# Shaping a nanobody against a biotin carboxyl carrier protein

The target is the biotin carboxyl carrier protein of acetyl-CoA carboxylase from a Candidatus Bathyarchaeota archaeon, possibly a single domain of it: MVYTGVTSPTAAVPARTSRTAIEVVEGAVTAPMTGKIVSVKVKKGDEVKEGQVVCVLEAMKMENEITAPRSGRIKEIRVSEGTAVNEGEILLVIG

The starting binder is a nanobody of 113 residues: QVQLQESGGGLVQPGGSLRLSCAASGTTISRHNLGWYRQAPGKERELVASINSAGRTGYAESVEGRFTISRDNVKNTLYLQMNSLKPEDTAMYYCRDFGTYSWGQGTQVTVSS

Co-folded model of the target and the binder:
């Protein structure tokens, strides 16, 4: 089921074996695991480089630095400090 | 091309041990967040162990004390040491690289009495 931004491991959808995020948005940075946002290191309009830490997620009793998978400008931020997120949930979008 | 290849699964008796490997190519995993997931028949996929970019590790309650995640930066390989295996650990195990959002194809672990 993908028309609402959700994927599924049902027979390799979309066209695959669950290699994509649950919601598919170009440039999205998603939560790698369920947890809570500890800090957001960027704001809308910031330029970021591939590998730059953009936020920190606390999960499994540790802090996880979330990095930009590509260079670009922050178009959207969907979370703030303290936000609980599920695995695959979009945190921010790089344009 | 990023590829993750799991190996080391198999059939083992309860109380036994297995070591899973996940060899990465097309990327360097040394500073990536990484994890091991498993999916038992009829159940949703679950994260059982993770290691962050700094080398800190975390575990699901169901496996804590029995499973150990580790990373060998020279071999570019992620490991899961599984000790004191139980029938409920039976599942397909998947390696995940959160830095590249990549999955492996999985390796089957079967614990049967």
């Amino acid at each position: 089921m993908v028309y609402t931004g959700v994927t599924s491991p049902t027979a390799a959808v979309p066209a695959r074996t669950s290699r994509t995020a649950i919601e598919v948005v170009e440039g999205a940075v998603t939560a790698p695991m369920t947890g809570k946002i500890v800090s957001v290191k960027v704001k809308k309009g910031d330029e970021v480089k591939e590998g730059q830490v953009v936020c920190v997620l606390e999960a499994m009793k540790m802090e996880n630095e979330i990095t930009a998978p590509r260079s670009g400008r922050i178009k959207e931020i969907r979370v703030s400090e303290g936000t609980a997120v599920n695995e695959g949930e979009i945190l921010l979008v790089i344009g | 091309q990023v590829q993750l290849q799991e190996s080391g699964g198999g059939l083992v008796q309860p109380g036994g041990s297995l070591r899973l490997s996940c060899a990465a190519s097309g990327t360097t995993i040394s500073r990536h967040n990484l994890g091991w997931y498993r999916q038992a028949p009829g159940k949703e996929r679950e994260l059982v162990a993770s290691i962050n970019s700094a080398g800190r590790t975390g575990y699901a309650e169901s496996v804590e004390g029995r499973f150990t995640i580790s990373r060998d930066n020279v071999k570019n390989t992620l490991y899961l040491q599984m000790n004191s295996l139980k029938p409920e650990d039976t599942a397909m195990y998947y390696c995940r690289d959160f830095g590249t959002y990549s999955w492996g194809q999985g390796t089957q672990v079967t614990v049967s009495s």

The site on the target combines the stretch from Met60 to Thr67, the segment from Val29 to Met33, and a loop bearing Glu87. Residues are numbered sequentially along each chain, without an antibody scheme. All structures and binding changes here are computed, not measured.

At the start, the binder's Asn33 (CDR1) and Asn52 (CDR2) hydrogen-bond to the target's backbone. From CDR3, Arg96 forms a salt bridge with target Glu87, while Phe98 and Tyr101 meet the segment around target Pro32. The binder's framework contributes Tyr37 and Leu47. Each mutant is made from, and compared with, the best design so far, called the incumbent.

## 1. Positions 57 and 58

Threonine 57 and glycine 58 in CDR2 both change to glutamate. Each originally grazes target Met62, and Gly58 also brushes target Met60.

Of the two designs, the incumbent is the better predicted binder. The mutant has no reliable pose. Carboxylates may be poorly suited to lie beside nonpolar methionines, though either substitution could be responsible.

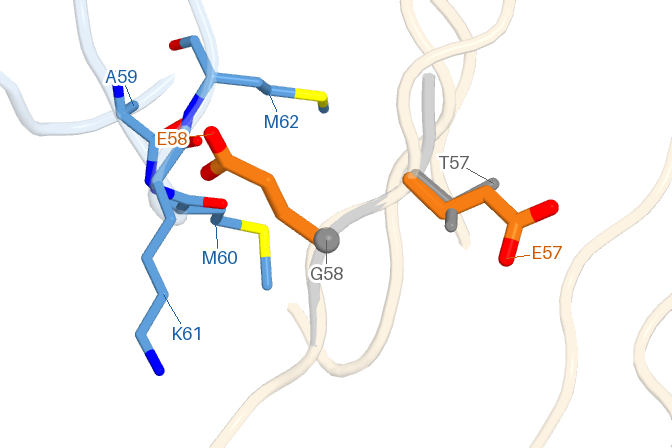
Glutamates 57 and 58, laid onto the incumbent's pose near target Met60 and Met62, with old side chains gray, new ones orange and target residues blue. Throughout, dashed lines are the polar contacts of just the one model drawn; a bond that most other predictions lack is treated as absent in the text.

## 2. Positions 52, 53 and 59

This mutant changes asparagine 52 to serine, serine 53 to aspartate and tyrosine 59 to isoleucine, all in CDR2. Asn52 bonds to the backbone of target Glu63, while Ser53 and Tyr59 skim target Glu65 and Met60, respectively.

The mutant is predicted to stick less well than the incumbent, and its placement is uncertain. Serine may be too short for the backbone bond, and aspartate may repel target Glu65.

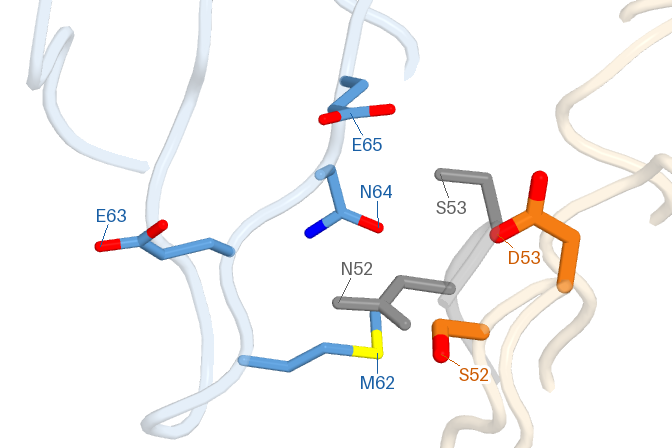
Asparagine 52 to serine and serine 53 to aspartate, beside target Met62 through Glu65.

## 3. Positions 57 and 59

The substitutions are threonine 57 to glutamine and tyrosine 59 to threonine. The old residues lightly touch target Met62 and Met60, respectively.

The pair makes for essentially unchanged predicted binding, and the incumbent stays. Both light contacts persist, suggesting some freedom at these positions. Elsewhere, the binder's Arg96 loses its salt bridge to target Glu87 without apparent net cost.

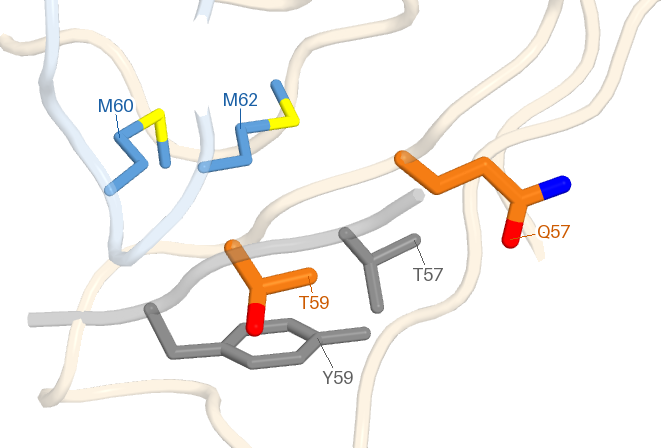
Threonine 57 to glutamine and tyrosine 59 to threonine, with target Met60 and Met62.

## 4. Positions 33 and 59

Here the changes are asparagine 33 to tyrosine and tyrosine 59 to leucine. Asn33 hydrogen-bonds to the backbone of target Glu65, and Tyr59 brushes target Met60.

Between mutant and incumbent, the prediction favors the incumbent. No dependable pose emerges. A bulky ring probably cannot reproduce the small amide's backbone bond, although the leucine may also contribute.

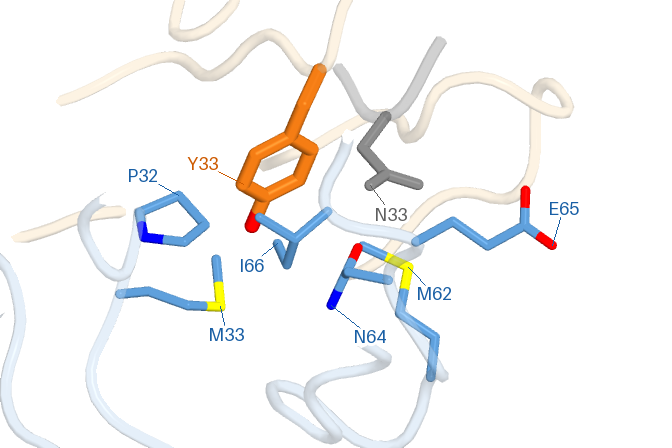
Asparagine 33 to tyrosine, near target Pro32, Met33, Asn64 and Glu65.

## 5. Positions 33 and 51

Asparagine 33 to aspartate is paired with isoleucine 51 to leucine in CDR2. Asn33 supplies the bond to target Glu65's backbone, and Ile51 just reaches target Met62.

The binder bearing these substitutions is expected to hold the target less well, and it cannot be placed with confidence. Aspartate keeps asparagine's shape, but its side chain cannot donate a hydrogen bond and brings negative charge to an acidic stretch. That may explain the loss.

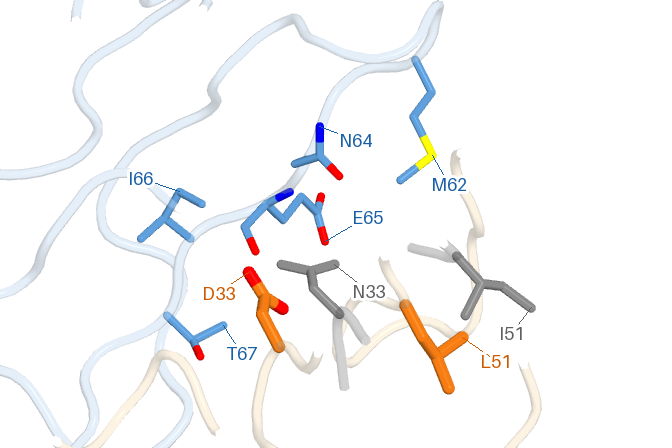
Asparagine 33 to aspartate and isoleucine 51 to leucine, with target Met62, Asn64 and Glu65.

## 6. Positions 51, 59 and 96

The mutant combines isoleucine 51 to valine, tyrosine 59 to glutamate and arginine 96 to threonine. Ile51 and Tyr59 graze target Met62 and Met60, respectively, and Arg96 pairs with target Glu87.

These changes yield about the same predicted binding, so the incumbent remains. Val51 and Glu59 keep the glancing contacts, while Thr96 makes no lasting one. As in mutant 3, the salt bridge appears dispensable in this background.

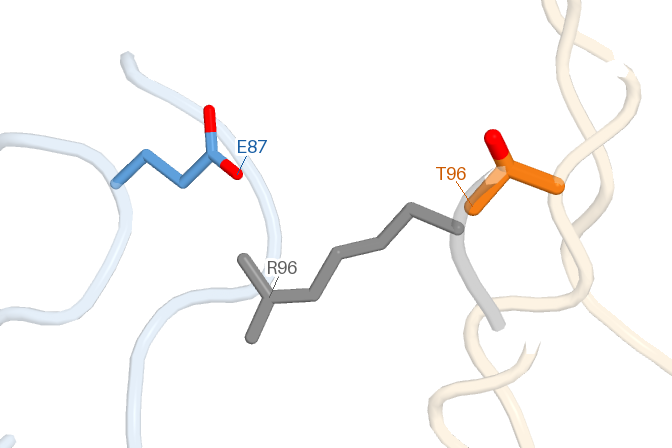
Arginine 96 to threonine, opposite target Glu87.

## 7. Positions 56, 58 and 101

The substitutions are arginine 56 to isoleucine, glycine 58 to serine and tyrosine 101 to asparagine. Arg56 in CDR2 skims target Lys61 and Met62, and Gly58 skims target Met60 and Met62. Tyr101 bonds to the backbone of target Thr30 and rests against target Pro69.

Of the two, the incumbent is modelled as the better binder. The mutant's pose is unresolved. Asparagine lacks tyrosine's reach and broad face, which is one plausible cause among the three changes.

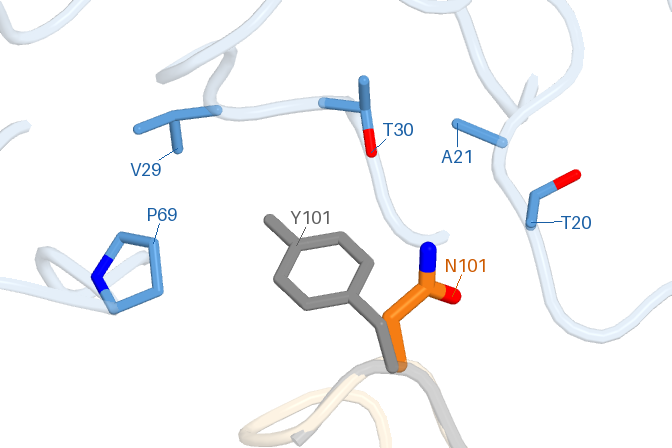
Tyrosine 101 to asparagine, laid onto the incumbent's pose near target Val29, Thr30 and Pro69.

## 8. Positions 53 and 56

This mutant changes serine 53 to arginine and arginine 56 to lysine. Ser53 scarcely reaches target Glu65, and Arg56 brushes target Lys61 and Met62.

It is predicted to stick better than the incumbent, and both substitutions are carried forward. Arg53 forms a salt bridge with target Glu65 and lies against that residue and target Thr67. Lys56 packs against target Met62. A long, positive side chain seems well matched to the glutamate, though the gain belongs to the pair.

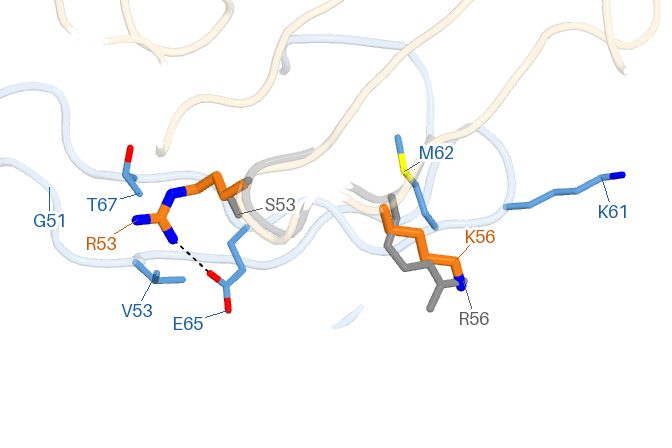
Serine 53 to arginine and arginine 56 to lysine, with target Met62, Glu65 and Thr67.

## 9. Positions 53, 57 and 101

Next come arginine 53 to asparagine, threonine 57 to tryptophan and tyrosine 101 to histidine. Arg53 engages target Glu65 and Thr67, Thr57 grazes target Met62, and Tyr101 bonds to target Thr30's backbone.

The combination makes for a far worse predicted binder, with no trustworthy pose. Asparagine cannot form the salt bridge, histidine may fall short of the backbone, and tryptophan may crowd the methionine.

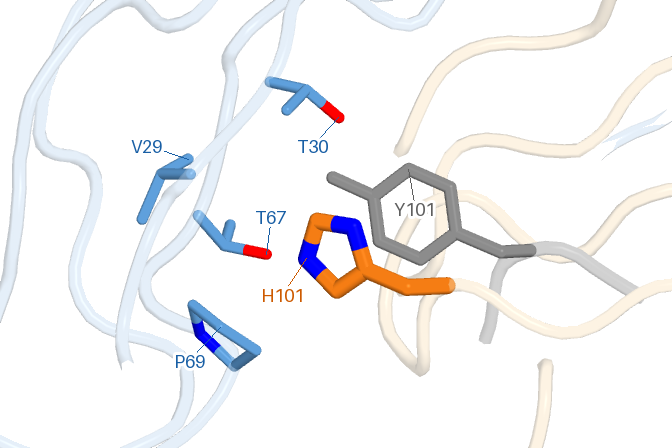
Tyrosine 101 to histidine, near target Val29, Thr30 and Pro69.

## 10. Positions 51 and 98

Isoleucine 51 to valine accompanies phenylalanine 98 to proline. Ile51 lightly touches target Met62, and Phe98 lies against target Pro32.

The incumbent is by far the better predicted binder of the two, and the mutant finds no clear pose. Because Val51 is tolerated in mutant 6, suspicion falls on proline, which removes the aromatic ring and constrains the CDR3 backbone.

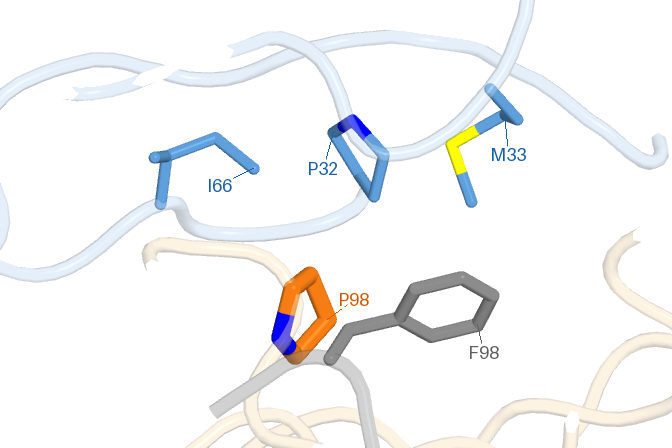
Phenylalanine 98 to proline, beside target Pro32, Met33 and Ile66.

## 11. Positions 52, 58 and 98

The changes are asparagine 52 to glycine, glycine 58 to glutamate and phenylalanine 98 to lysine. Asn52 packs against target Met62 and bonds to target Glu63's backbone. Gly58 skims target Met60 and Met62, and Phe98 covers target Pro32.

This binder is computed to stick much less well than the incumbent, and its position is uncertain. It gives up a hydrogen-bonding amide and brings charges to nonpolar surfaces, either of which could be costly.

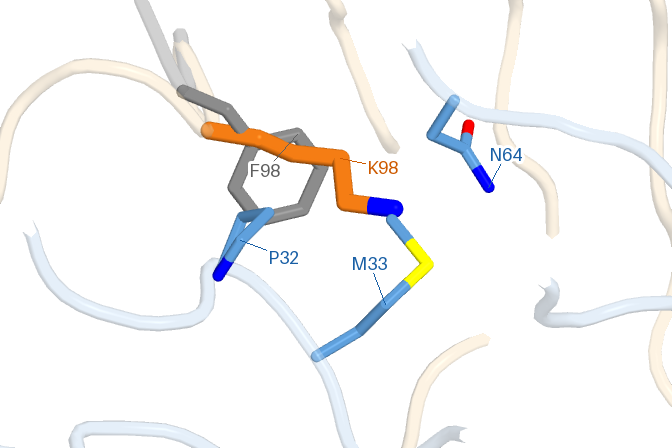
Phenylalanine 98 to lysine, laid onto the incumbent's pose near target Pro32, Met33 and Asn64.

## 12. Positions 58, 98 and 101

This mutant carries glycine 58 to tryptophan, phenylalanine 98 to tyrosine and tyrosine 101 to leucine. Gly58 brushes target Met60 and Met62, Phe98 rests on target Pro32, and Tyr101 bonds to target Thr30's backbone.

The result is a much weaker predicted binder that lacks a convincing pose. Tryptophan may not fit in glycine's space, and leucine's side chain cannot hydrogen-bond. The modest change at 98 cannot be judged in this company.

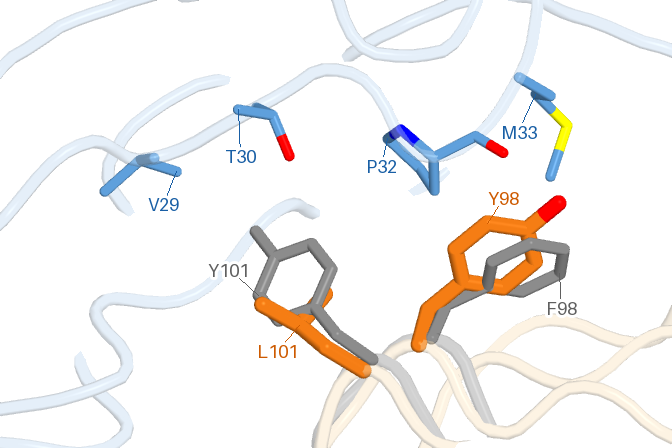
Tyrosine 101 to leucine and phenylalanine 98 to tyrosine, laid onto the incumbent's pose near target Thr30, Pro32 and Met33.

## 13. Positions 30, 59 and 99

The substitutions are serine 30 to glutamate in CDR1, tyrosine 59 to phenylalanine, and glycine 99 to threonine in CDR3. Ser30 and Gly99 make no consistent target contact, and Tyr59 grazes target Met60.

Of the two, the mutant is much the better predicted binder and becomes the incumbent. Glu30 still makes no steady contact, Phe59 skims target Met60, and Thr99 just reaches target Thr67. The pose shifts, so that the binder's Tyr101 gains packing on target Pro32 while its Leu47 leaves target Met33. These small contacts do not explain so large a gain, though threonine might help by stiffening CDR3.

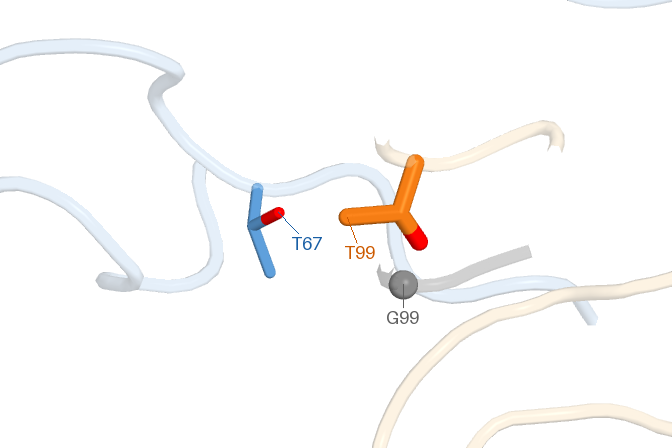
Glycine 99 to threonine, with target Thr67.

## 14. Positions 50 and 56

Serine 50 to glycine is paired with lysine 56 to arginine, which restores the starting residue. Ser50 brushes target Met60 and Met62, and Lys56 packs against the latter.

The mutant is expected to hold the target better than the incumbent, and replaces it. Gly50 keeps the faint contacts, while Arg56 only grazes target Met62. Removing the serine side chain may ease the fit, but the contacts offer no clear explanation.

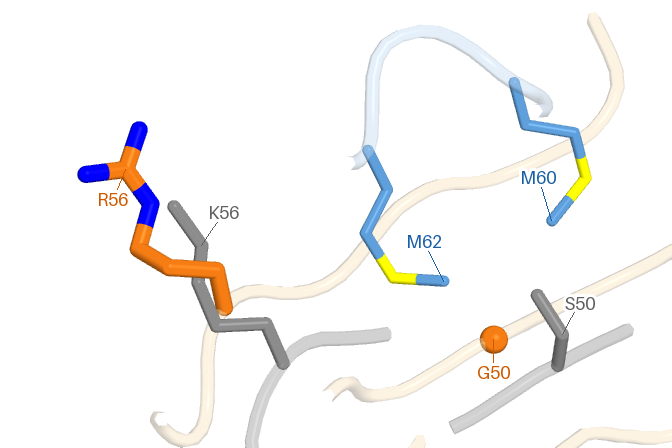
Serine 50 to glycine and lysine 56 to arginine, with target Met60 and Met62.

## 15. Positions 53 and 57

Here the changes are arginine 53 to tyrosine and threonine 57 to isoleucine. Arg53 forms the salt bridge with target Glu65, and Thr57 skims target Met62.

The pair makes for far weaker predicted binding. The pose shifts, with Tyr53 hydrogen-bonding to target Glu65 and lying against it, while Ile57 keeps the light touch. A neutral hydrogen bond appears to be a poor replacement for the charge pair, although the isoleucine may share the blame.

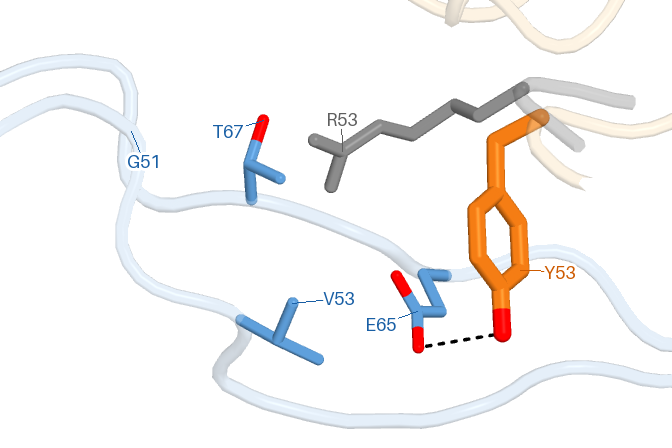
Arginine 53 to tyrosine, near target Glu65 and Thr67.

## 16. Positions 50, 58 and 101

This mutant combines glycine 50 to serine, glycine 58 to arginine and tyrosine 101 to threonine. Both glycines graze target Met60 and Met62. Tyr101 bonds to target Thr30's backbone and packs against target Thr30 and Pro32.

The prediction strongly favors the incumbent over the mutant, which has no settled pose. Threonine's hydroxyl probably cannot reach as far as tyrosine's, and the added side chains may crowd the methionines.

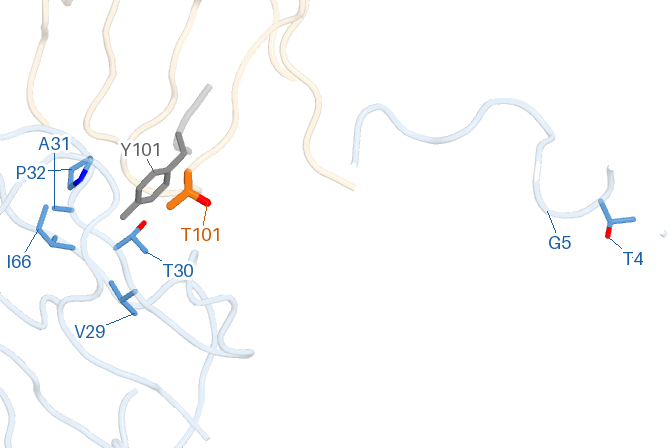
Tyrosine 101 to threonine, beside target Val29 through Pro32.

## 17. Positions 56 and 101

The substitutions are arginine 56 to isoleucine and tyrosine 101 to phenylalanine. Arg56 brushes target Met62, while Tyr101 lies on target Thr30 and Pro32 and bonds to the former's backbone.

This binder is predicted to stick far less well than the incumbent. Ile56 keeps the glancing contact. Phe101 still covers target Pro32 but loses both the bond and the packing at target Thr30, and the binder's Arg96 loses a hydrogen bond to target Pro32's backbone. The tyrosine hydroxyl probably helps anchor CDR3, though Ile56 may also hurt.

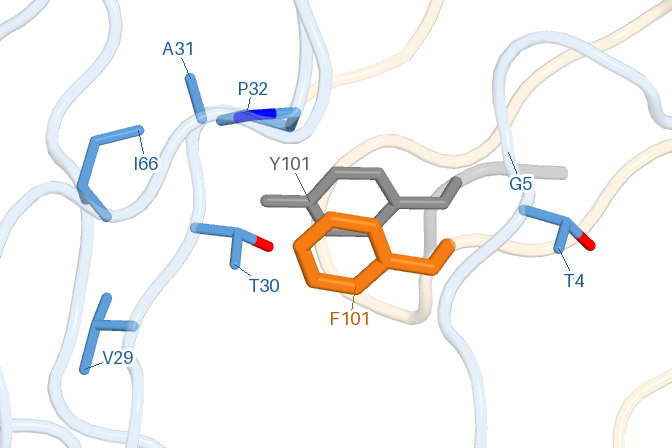
Tyrosine 101 to phenylalanine, with target Thr30, Ala31 and Pro32.

## 18. Positions 59 and 96

Phenylalanine 59 to glycine accompanies arginine 96 to tyrosine. Phe59 skims target Met60, and Arg96 bonds to target Pro32's backbone while pairing with target Glu87.

These changes make for a far worse predicted binder, with no reliable pose. Since Thr96 is tolerated in mutant 6, charge loss alone may not be the cause. The backbone bond may matter in this pose, tyrosine may fit badly, or glycine may loosen CDR2.

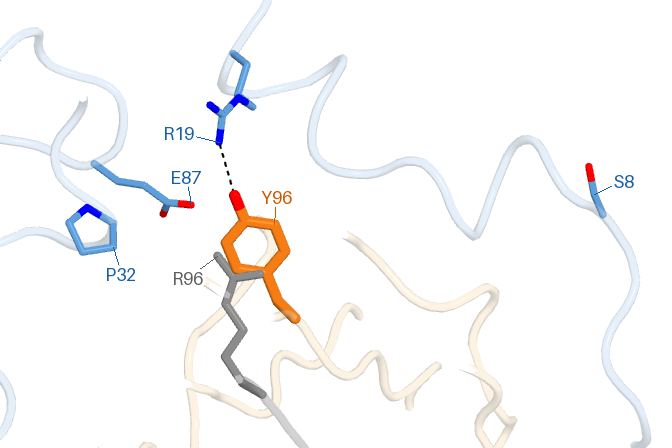
Arginine 96 to tyrosine, near target Pro32 and Glu87.

## What this target wants from a binder

The best design overall is mutant 14: QVQLQESGGGLVQPGGSLRLSCAASGTTIERHNLGWYRQAPGKERELVAGINRAGRTGFAESVEGRFTISRDNVKNTLYLQMNSLKPEDTAMYYCRDFTTYSWGQGTQVTVSS

It differs from the start at Glu30, Gly50, Arg53, Phe59 and Thr99. Its predicted binding is far better, and its interface is modelled with confidence.

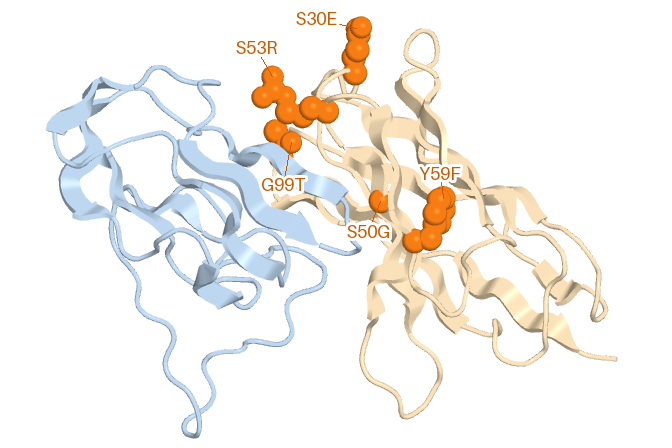
The final complex, with the target pale blue, the binder pale orange and side chains that differ from the start as orange spheres.

The predictions favor small amides along the target's strand. The binder's Asn33 and Asn52 bond to the backbone of target Glu65 and Glu63, and pack against target Asn64 and Met62, respectively. Beside them, binder position 53 is best served by a long, positive side chain that pairs with target Glu65.

In CDR3, the predictions favor Phe98 against target Pro32 and Met33, and Tyr101, with both ring and hydroxyl, against target Thr30 and Pro32. The binder's Arg96 links target Pro32 and Glu87, although its salt bridge is dispensable early on. Near target Met60 and Met62, the favored binder residues are Leu47 for packing and glycines at 50 and 58.

The computed results argue against acidic residues at binder positions 33 and 53, any of the side chains tried at 58, and replacing Tyr101. Every mutant carries several substitutions, so these preferences remain inferences about predicted binding.